# Side-chain edits at the interface of a nanobody and FlgN

A helical glutamate, contacted by both side-chain and backbone groups of the starting nanobody, marks this site on the flagellar protein FlgN from Bacillaceae. All structures and binding outcomes described here are computed predictions, not measurements.

Target sequence: MSAAHIITALQKLIKLHKSLNNLAQRKTDIIKEGDMDALSQLLMDEQKHIKAIELTENERERAVQGYLLKKGQELNIMTISDVIEISSDKEKALLEALKAQLLEEAHMLKEHNYLNQQLIYQSLQFVNLTLDMLRPRNQNFNYEKPVQQKHSQASTGMFDSKA

Starting nanobody (VHH): QLQLVESGGGLVQAGGSLRLSCTASGSTLKMGWFRQGPGKEREFVAYITRLIGSTWYADSVKGRFTISRDNAKNTLYLQMNSLKSEDTAVYYCAARGELAGLEFDVWGKGTRVTVSS

Predicted complex (target, then binder):
């Protein structure tokens, strides 16, 4: 009957994005300080938040499906914009406000993630250069390029834009 | 800036199969496929999320199309089986980059799929 479940899911998404923004800001400081233990712990927390966001987006999509079914509507894409188009004036105003708030949090998170990605990339280049300088002379051949690909793949899995 | 490049489109006979690929220049959250047939509006086909891998399909393609992704390669796939003339369209790859917004905010240029009878 009402959009209550959709509203609840949107409020959860906003809270999760705000928490991610806090983590992203703290991540900047941790990267600059070079605190690898703190960074590892923070990355685990980030993955938990991203999984919670994916689950909550699933909840929102199911709630949208149920809402549209009760309204006698079928849509190919179950977005907040689709719900807003068919909502009453009161529900539309609230949903638009929640959408705008969530988009602002996501925009801020994108800015923080971009900065952190650049900082991590610079740190990985420095570490790779330092390791290359410290390597024994008898190991300075093409083995490093495949190892760098493995290191970058593992580091990419932890430090690339997914963090 | 995130870029998406589709490939794998072409001409195929009805009842046949085709696999589309889309390579992203960086990490993405959810990725999906949309299509636009001749004289029609763009329509959703399928999407898949990054970590959990939840999938969603338009009713018109359920059971015939399979979406998948390889996060290590930043690549999205669409396996299209039992193709029909109605599947003729330009297929667009789309992605949500780095938690930016709720909807797909990056789009590829598209790859043409033609299903002949």
């Amino acid at each position: 009957m009402s959009a209550a479940h959709i509203i609840t899911a949107l409020q959860k998404l906003i809270k999760l994005h705000k928490s991610l923004n806090n983590l992203a800001q703290r991540k900047t400081d941790i990267i600059k300080e070079g605190d690898m233990d703190a960074l590892s712990q923070l990355l685990m927390d980030e993955q938990k938040h991203i999984k919670a966001i994916e689950l909550t987006e699933n909840e929102r999509e199911r709630a949208v499906q149920g809402y549209l079914l009760k309204k006698g509507q079928e849509l190919n894409i179950m977005t907040i914009s689709d719900v807003i188009e068919i909502s009453s004036d009161k529900e539309k105003a609230l949903l638009e406000a929640l959408k705008a708030q969530l988009l602002e949090e996501a925009h801020m998170l994108k800015e923080h993630n971009y900065l952190n990605q650049q900082l991590i990339y610079q740190s990985l280049q420095f570490v790779n250069l330092t390791l290359d300088m410290l390597r024994p002379r008898n190991q300075n051949f093409n083995y490093e390029k495949p190892v760098q690909q493995k290191h970058s793949q593992a580091s990419t899995g932890m430090f690339d834009s997914k963090a | 800036q995130l870029q998406l490049v589709e490939s794998g489109g072409g001409l195929v006979q009805a009842g046949g199969s085709l696999r589309l690929s889309c390579t992203a220049s960086g990490s993405t959250l959810k990725m999906g496929w949309f299509r636009q047939g001749p004289g029609k509006e763009r329509e959703f086909v399928a999407y898949i999320t990054r970590l959990i891998g939840s999938t969603w399909y338009a009713d018109s393609v359920k059971g015939r199309f399979t979406i998948s992704r390889d996060n290590a390669k930043n690549t999205l796939y669409l396996q299209m089986n039992s193709l029909k003339s109605e599947d003729t369209a330009v297929y667009y790859c789309a992605a949500r980059g780095e938690l930016a917004g709720l909807e797909f905010d990056v789009w590829g240029k598209g790859t043409r799929v033609t299903v002949s009878s």

Numbering is sequential along each chain and follows no antibody scheme. The glutamate is target E54, which hydrogen-bonds with binder residues 49 to 52 in the second binding loop, CDR2. Nearby, binder Y47 and W56 meet target E61, and R96 in CDR3 pairs with target E57. Each candidate is made from the best design so far, initially the starting nanobody.

## 1. T49K and L102I

Binder T49 in CDR2 rests against target E54 and hydrogen-bonds to it, while binder L102 in CDR3 touches the target's I80 and L102. With T49K and L102I together, predicted binding is essentially unchanged relative to the best design so far, and neither edit is kept.

In a shifted pose, K49 gives up the E54 hydrogen bond for one to target N58 and a salt bridge with E61. Binder I102 retains target L102 but loses I80. Gains and losses may cancel, although the edits are not tested separately.

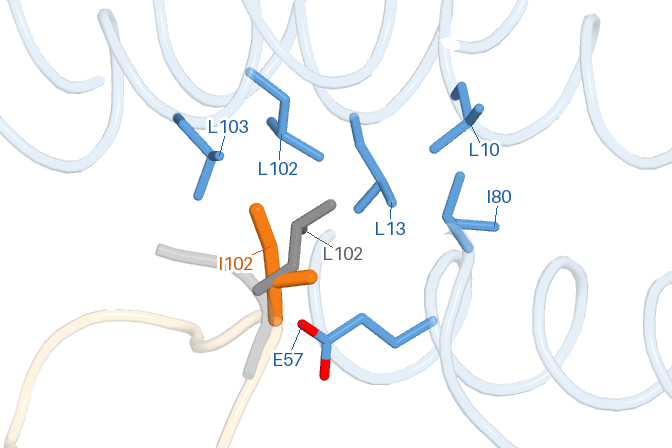
The L102I edit, with the old side chain gray, the new one orange, and target residues including I80, L102 and L103 blue. Each close-up shows one of several predicted models, with close polar atoms joined by dashes; the text goes by what most predictions agree on, which may be fewer bonds.

## 2. L51K

Binder L51 in CDR2 lies against target I50 and K51 and makes a backbone hydrogen bond to E54. Judged against the best design so far, the L51K variant's predicted hold is far looser, so leucine stays.

The variant cannot be placed reliably on the target. A plausible reason is that lysine brings a positive charge close to the target's K51 and covers the nonpolar I50 poorly.

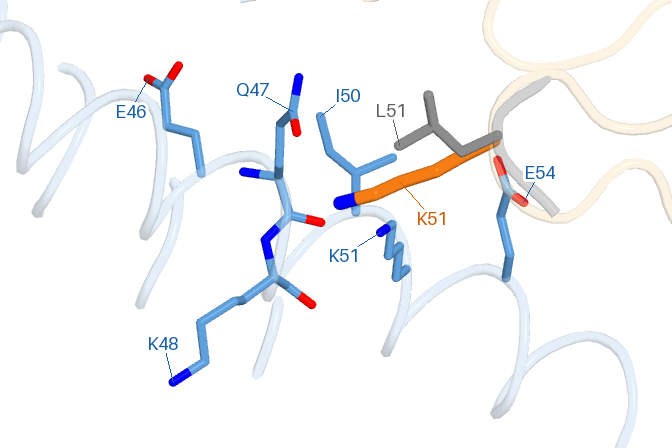
Binder edit L51K, shown with target Q47, I50, K51 and E54.

## 3. L29Y

Binder L29 in CDR1 only grazes target I50. The predicted outcome of L29Y for engagement of the target is an improvement, and this candidate becomes the best design so far.

Y29 now packs against I50, probably because its ring offers more reach and a broader surface. The pose shifts, bringing binder A100 to target H17 and binder L102 to target K99. Packing is lost between A100 and target K110, and between binder I52 and target E54.

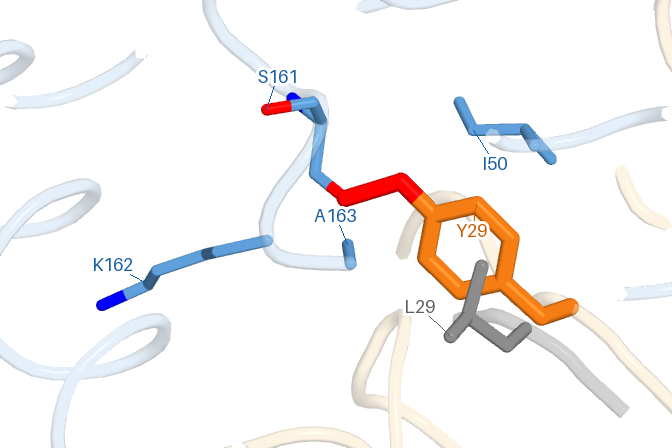
Binder edit L29Y, shown with target I50, S161, K162 and A163.

## 4. Y29I

Y29I replaces the binder ring that rests on target I50 with a branched aliphatic side chain. Predicted binding is greatly weakened relative to the best design so far, and Y29 is retained.

No dependable pose emerges. Since leucine makes only marginal contact here, nonpolar character alone seems insufficient, and the length and flat face of tyrosine may be what count.

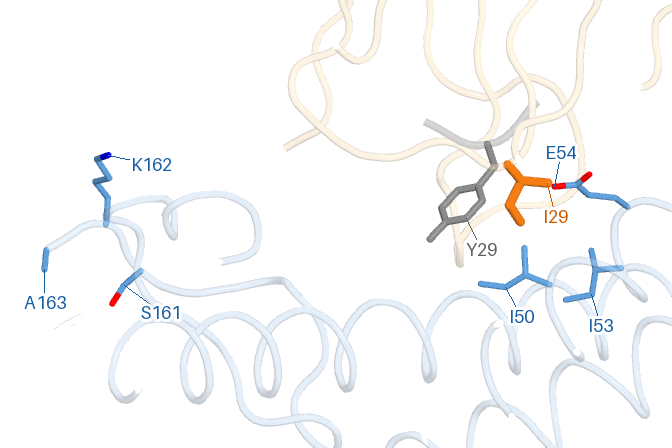
Binder edit Y29I, shown with target I50, I53 and E54.

## 5. A100E

Binder A100 in CDR3 sits against target H17 and A106. Compared with the best design so far, the A100E variant has a looser modelled hold and is set aside.

E100 keeps A106 and forms a salt bridge with target K110, but leaves H17. As the pose shifts, binder F44 and Y47 meet target I77, while F44 and W56 lose target M78. The new charge pair apparently does not repay the disturbance to packing that a small alanine allows.

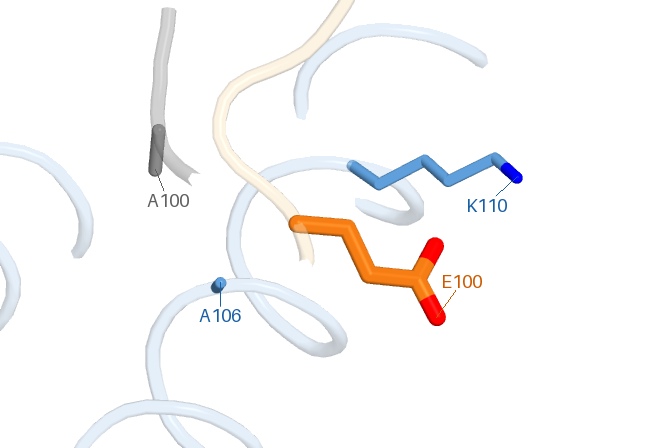
Binder edit A100E, shown with target A106 and K110.

## 6. T28S

T28S removes a methyl group from a binder CDR1 residue that has no persistent contact with the target. The computed outcome for engagement is a large loss against the best design so far, so T28 stays.

The variant has no reliable pose, and direct contacts do not explain why. The branched threonine may help shape the loop that presents its neighbour Y29.

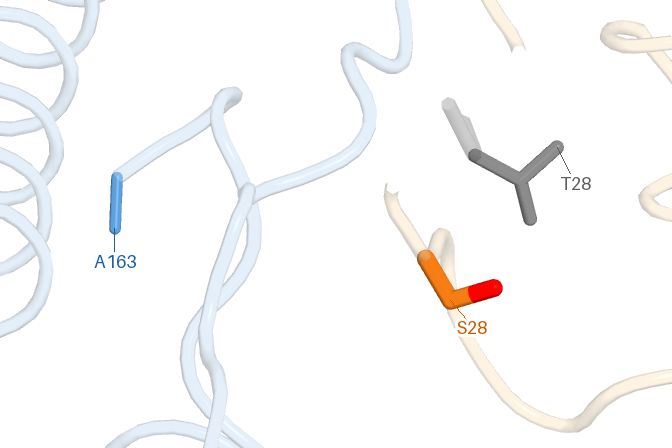
Binder edit T28S, shown with target A163.

## 7. T28Y

T28Y puts an aromatic ring at the same non-contacting binder position. Predicted binding is weakened relative to the best design so far, and the edit is dropped.

Y28 also finds no lasting partner, but the pose moves. Binder R50 loses its backbone hydrogen bond to target E54 and A100 leaves target H17, although S54 gains a hydrogen bond to target N58. That both smaller and larger replacements fare worse suggests a structural role for threonine.

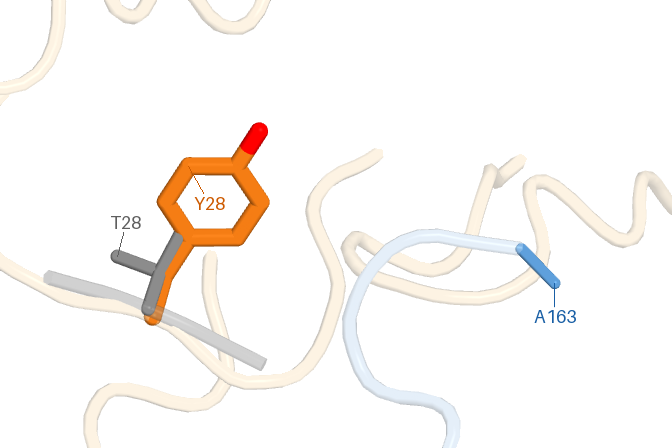
Binder edit T28Y, shown with target A163.

## 8. L99T

Binder L99 in CDR3 touches the nonpolar target residues L20, I50 and L109. Judged against the best design so far, the L99T variant's predicted hold is neither clearly firmer nor looser, and L99 remains.

T99 lies against target K110 instead. The leucine's hydrophobic contacts may contribute less than they appear to, or the new contact may compensate for them.

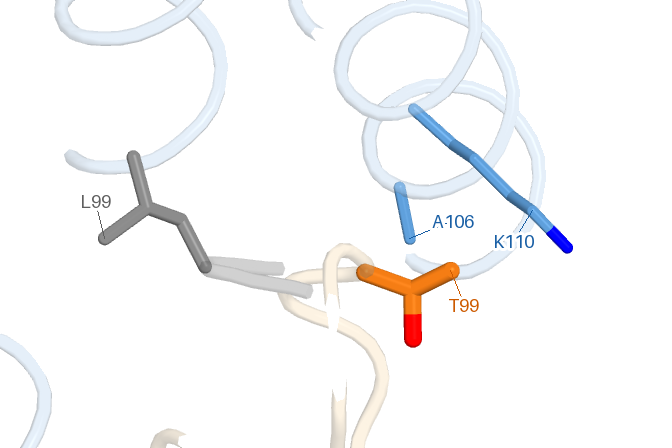
Binder edit L99T, shown with target A106 and K110.

## 9. E98T

Binder E98 in CDR3 leans on target K110 and forms a salt bridge with it. The expected outcome of E98T for engagement is little or no change, so the best design so far stands.

T98 still touches K110 without the charge pairing. Elsewhere, binder L51 gains target Q47 and binder F44 loses target M78. The salt bridge seems dispensable, as is common where water competes for charged groups.

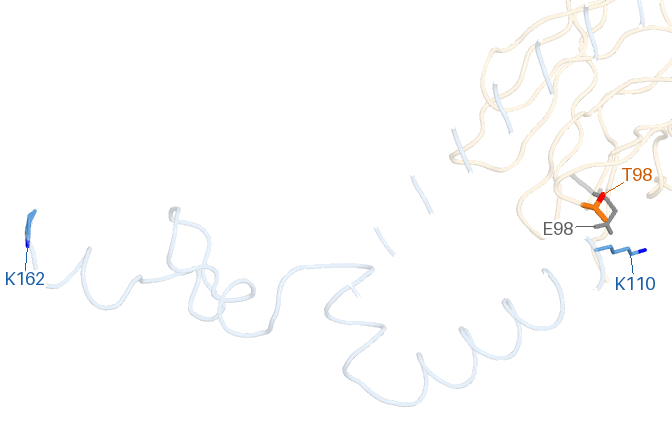
Binder edit E98T, shown with target K110 and K162.

## 10. L51G

L51G removes the binder side chain that now covers target I50, K51 and E54, at a residue that also makes a backbone hydrogen bond to E54. Computed binding is sharply weakened relative to the best design so far, and the edit is not kept.

No trustworthy pose is found. Glycine offers no side-chain packing and makes the loop more flexible, either of which could undermine the backbone bonds to E54.

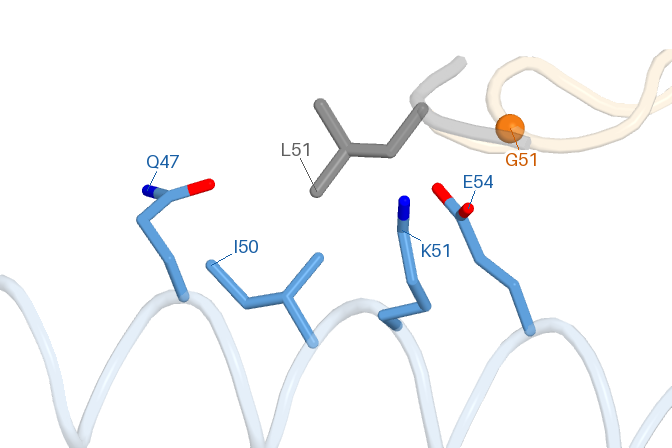
Binder edit L51G, shown with target Q47, I50, K51 and E54.

## 11. R96I

Binder R96, near the start of CDR3, forms a salt bridge with target E57. Beside the best design so far, the R96I variant is predicted to hold the target far more loosely, and arginine stays.

The variant's placement is too uncertain to assign contacts. Isoleucine has neither the reach nor the charge to pair with E57, which suggests that this salt bridge matters more than the one at binder E98.

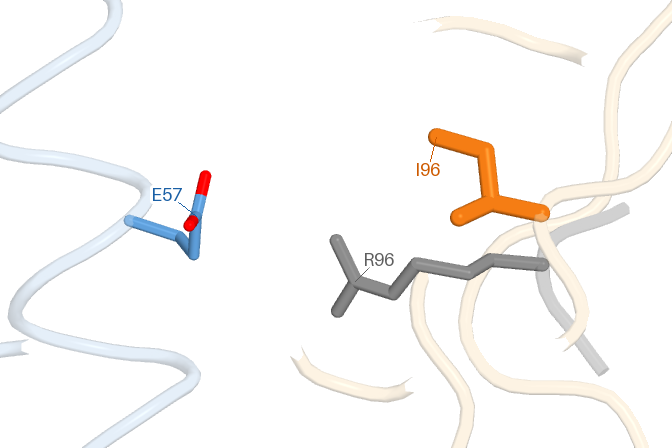
Binder edit R96I, shown with target E57.

## 12. L51Y and G97N

Binder L51 contacts target I50, K51 and E54, whereas G97 in CDR3 has no stable target partner. The predicted outcome of L51Y with G97N is improved engagement over the best design so far, and both edits are carried forward.

Y51 preserves the leucine's contacts, including the backbone hydrogen bond, and extends to target Q47. N97 stays out of steady contact. In the shifted pose, binder I52 packs against target E54, S54 meets target N58, and F44 moves from target M78 to I77. Wider coverage of the helix by the ring is a plausible cause, but an effect of N97 on loop shape cannot be excluded.

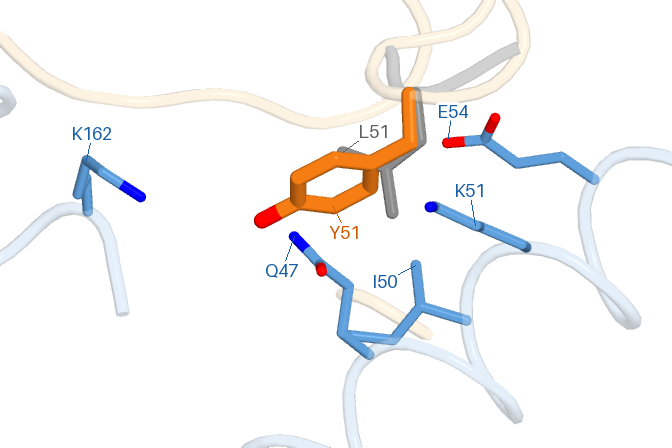
Binder edit L51Y, shown with target Q47, I50, K51 and E54.

## 13. I52V

Binder I52 in CDR2 lies against target K51, E54 and L55, with a backbone hydrogen bond to E54. With I52V, predicted binding is improved relative to the best design so far, and valine is adopted.

V52 has the same partners, so the contacts do not explain the gain. A slightly smaller side chain with the same branching may simply fit the helix more easily.

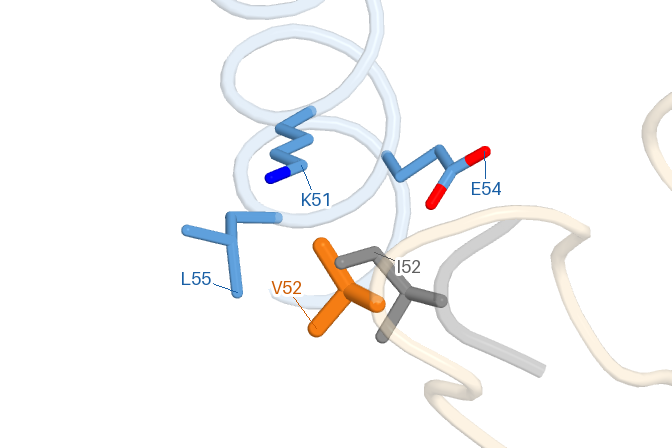
Binder edit I52V, shown with target K51, E54 and L55.

## 14. E103I

Binder E103 in CDR3 makes no sustained contact with the target. Judged against the best design so far, the E103I variant's modelled hold is looser, and glutamate is retained.

I103 makes no sustained contact either, while binder T55 loses its backbone hydrogen bond to target N58. Any explanation is indirect, perhaps involving loop conformation or the loss of a negative charge.

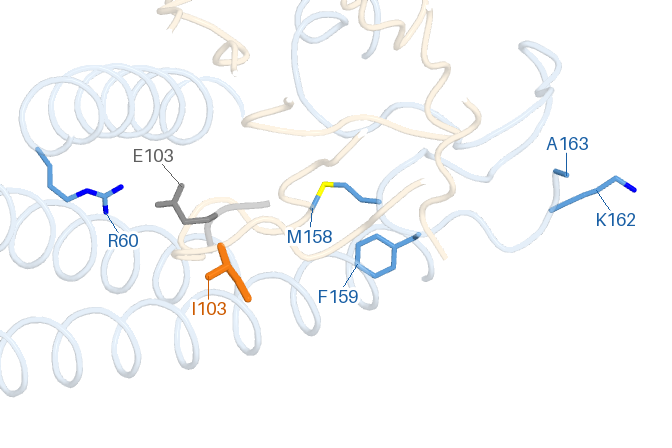
Binder edit E103I, shown with target R60, M158, F159 and K162.

## 15. Y51F and S54R

In CDR2, binder Y51 covers target Q47, I50, K51 and E54, and binder S54 touches target N58. The computed outcome of Y51F with S54R is a large loss of engagement against the best design so far, and neither edit is kept.

F51 and R54 retain their predecessors' partners. Binder K30 gains a salt bridge with target E61, and T55 loses its backbone hydrogen bond to N58. These modest changes do not account for the size of the loss. The missing tyrosine hydroxyl, the bulk and charge of arginine, or both could be responsible.

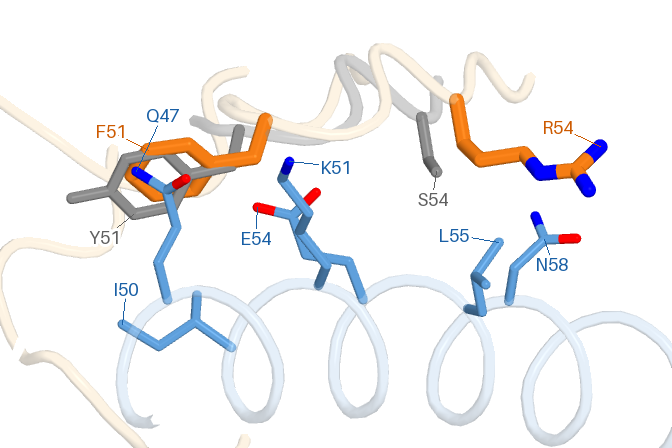
Binder edits Y51F and S54R, shown with target Q47, I50, K51, E54 and N58.

## 16. R96G and E103P

In CDR3, binder R96 pairs with target E57, while E103 has no regular target partner. With R96G and E103P together, predicted binding is weakened relative to the best design so far, and both edits are dropped.

Neither new residue makes steady contact, and E57 loses its salt bridges with both R96 and binder K30. The shifted pose adds a backbone hydrogen bond from binder G101 to E57 and a salt bridge from binder D105 to target K110, which may partly compensate. The result fits a need for arginine at position 96, though the proline may also contribute.

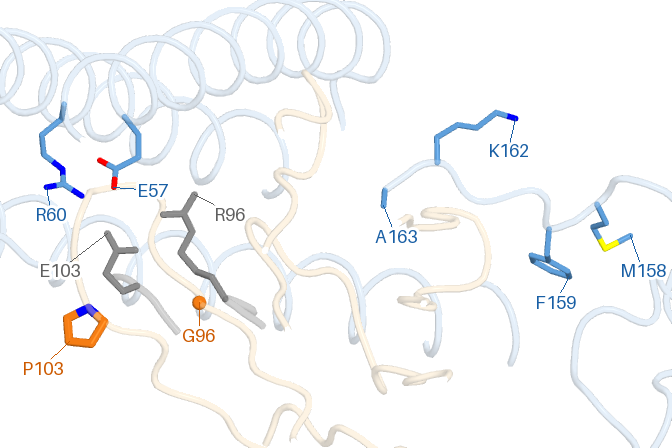
Binder edits R96G and E103P, shown with target E57, R60, M158 and F159.

## 17. Y51V

Y51V shortens the binder side chain that spans target Q47, I50, K51 and E54. Against the best design so far, this variant's predicted hold is looser, so tyrosine stays.

V51 keeps the other contacts and the backbone hydrogen bond but no longer reaches Q47. The pose shifts, and binder S54 and T55 lose target N58, while K30 gains a salt bridge with target E61. Because N97 is unchanged, this comparison supports a contribution from Y51 itself, probably through broader packing.

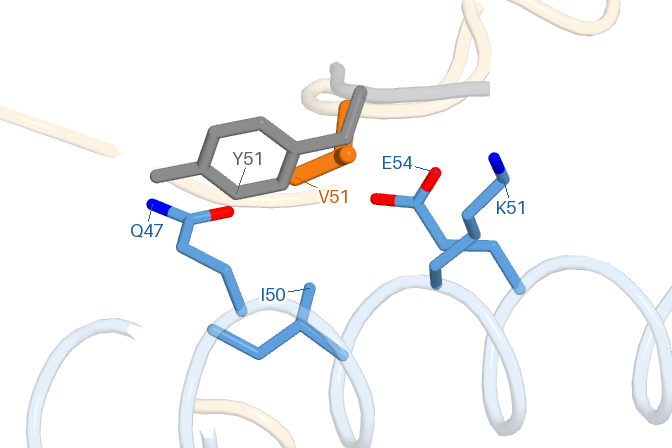
Binder edit Y51V, shown with target Q47, I50, K51 and E54.

## The final design

Candidate 13 is the best overall, carrying L29Y, L51Y, I52V and G97N. Its predicted binding is far better than that of the starting nanobody, and its interface is modelled with moderate confidence.

Final sequence: QLQLVESGGGLVQAGGSLRLSCTASGSTYKMGWFRQGPGKEREFVAYITRYVGSTWYADSVKGRFTISRDNAKNTLYLQMNSLKSEDTAVYYCAARNELAGLEFDVWGKGTRVTVSS

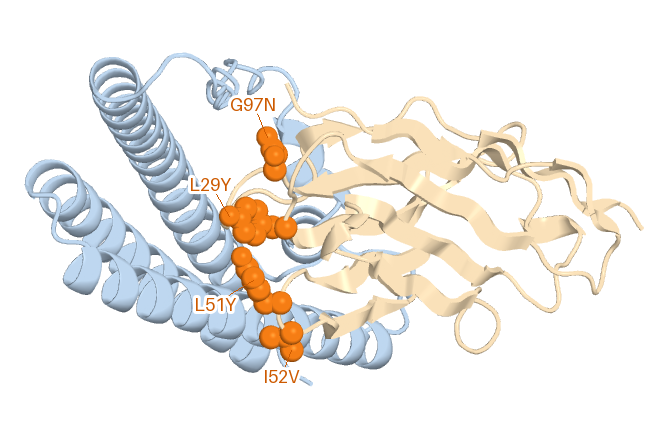
The whole final complex, with the target pale blue, the binder pale orange, and side chains that differ from the start as orange spheres.

## What this target wants from a binder

The predictions favor a binder that covers the target helix from Q47 to Q65, centred on E54. Binder T49 and the backbone of residues 50 to 52 hydrogen-bond with that glutamate. Around it, the preferred side chains are tyrosine at binder position 51, reaching target Q47 and I50, tyrosine at 29, also on I50, and a compact valine at 52. Farther along, arginine at binder position 96 pairs with target E57, and T55 makes a backbone hydrogen bond with target N58. Binder Y47 and W56 cover target E61, though no edit tests them.

The predictions also favor keeping the binder's small A100, as well as T28 and E103 despite their lack of steady contacts. Binder positions 98 and 99 each tolerate threonine. Edits to avoid are lysine, glycine or valine at 51, isoleucine at 29, removal of the arginine at 96, and Y51F combined with S54R. An added salt bridge does not by itself improve predicted binding, and glutamate at binder position 100 weakens it despite pairing with target K110.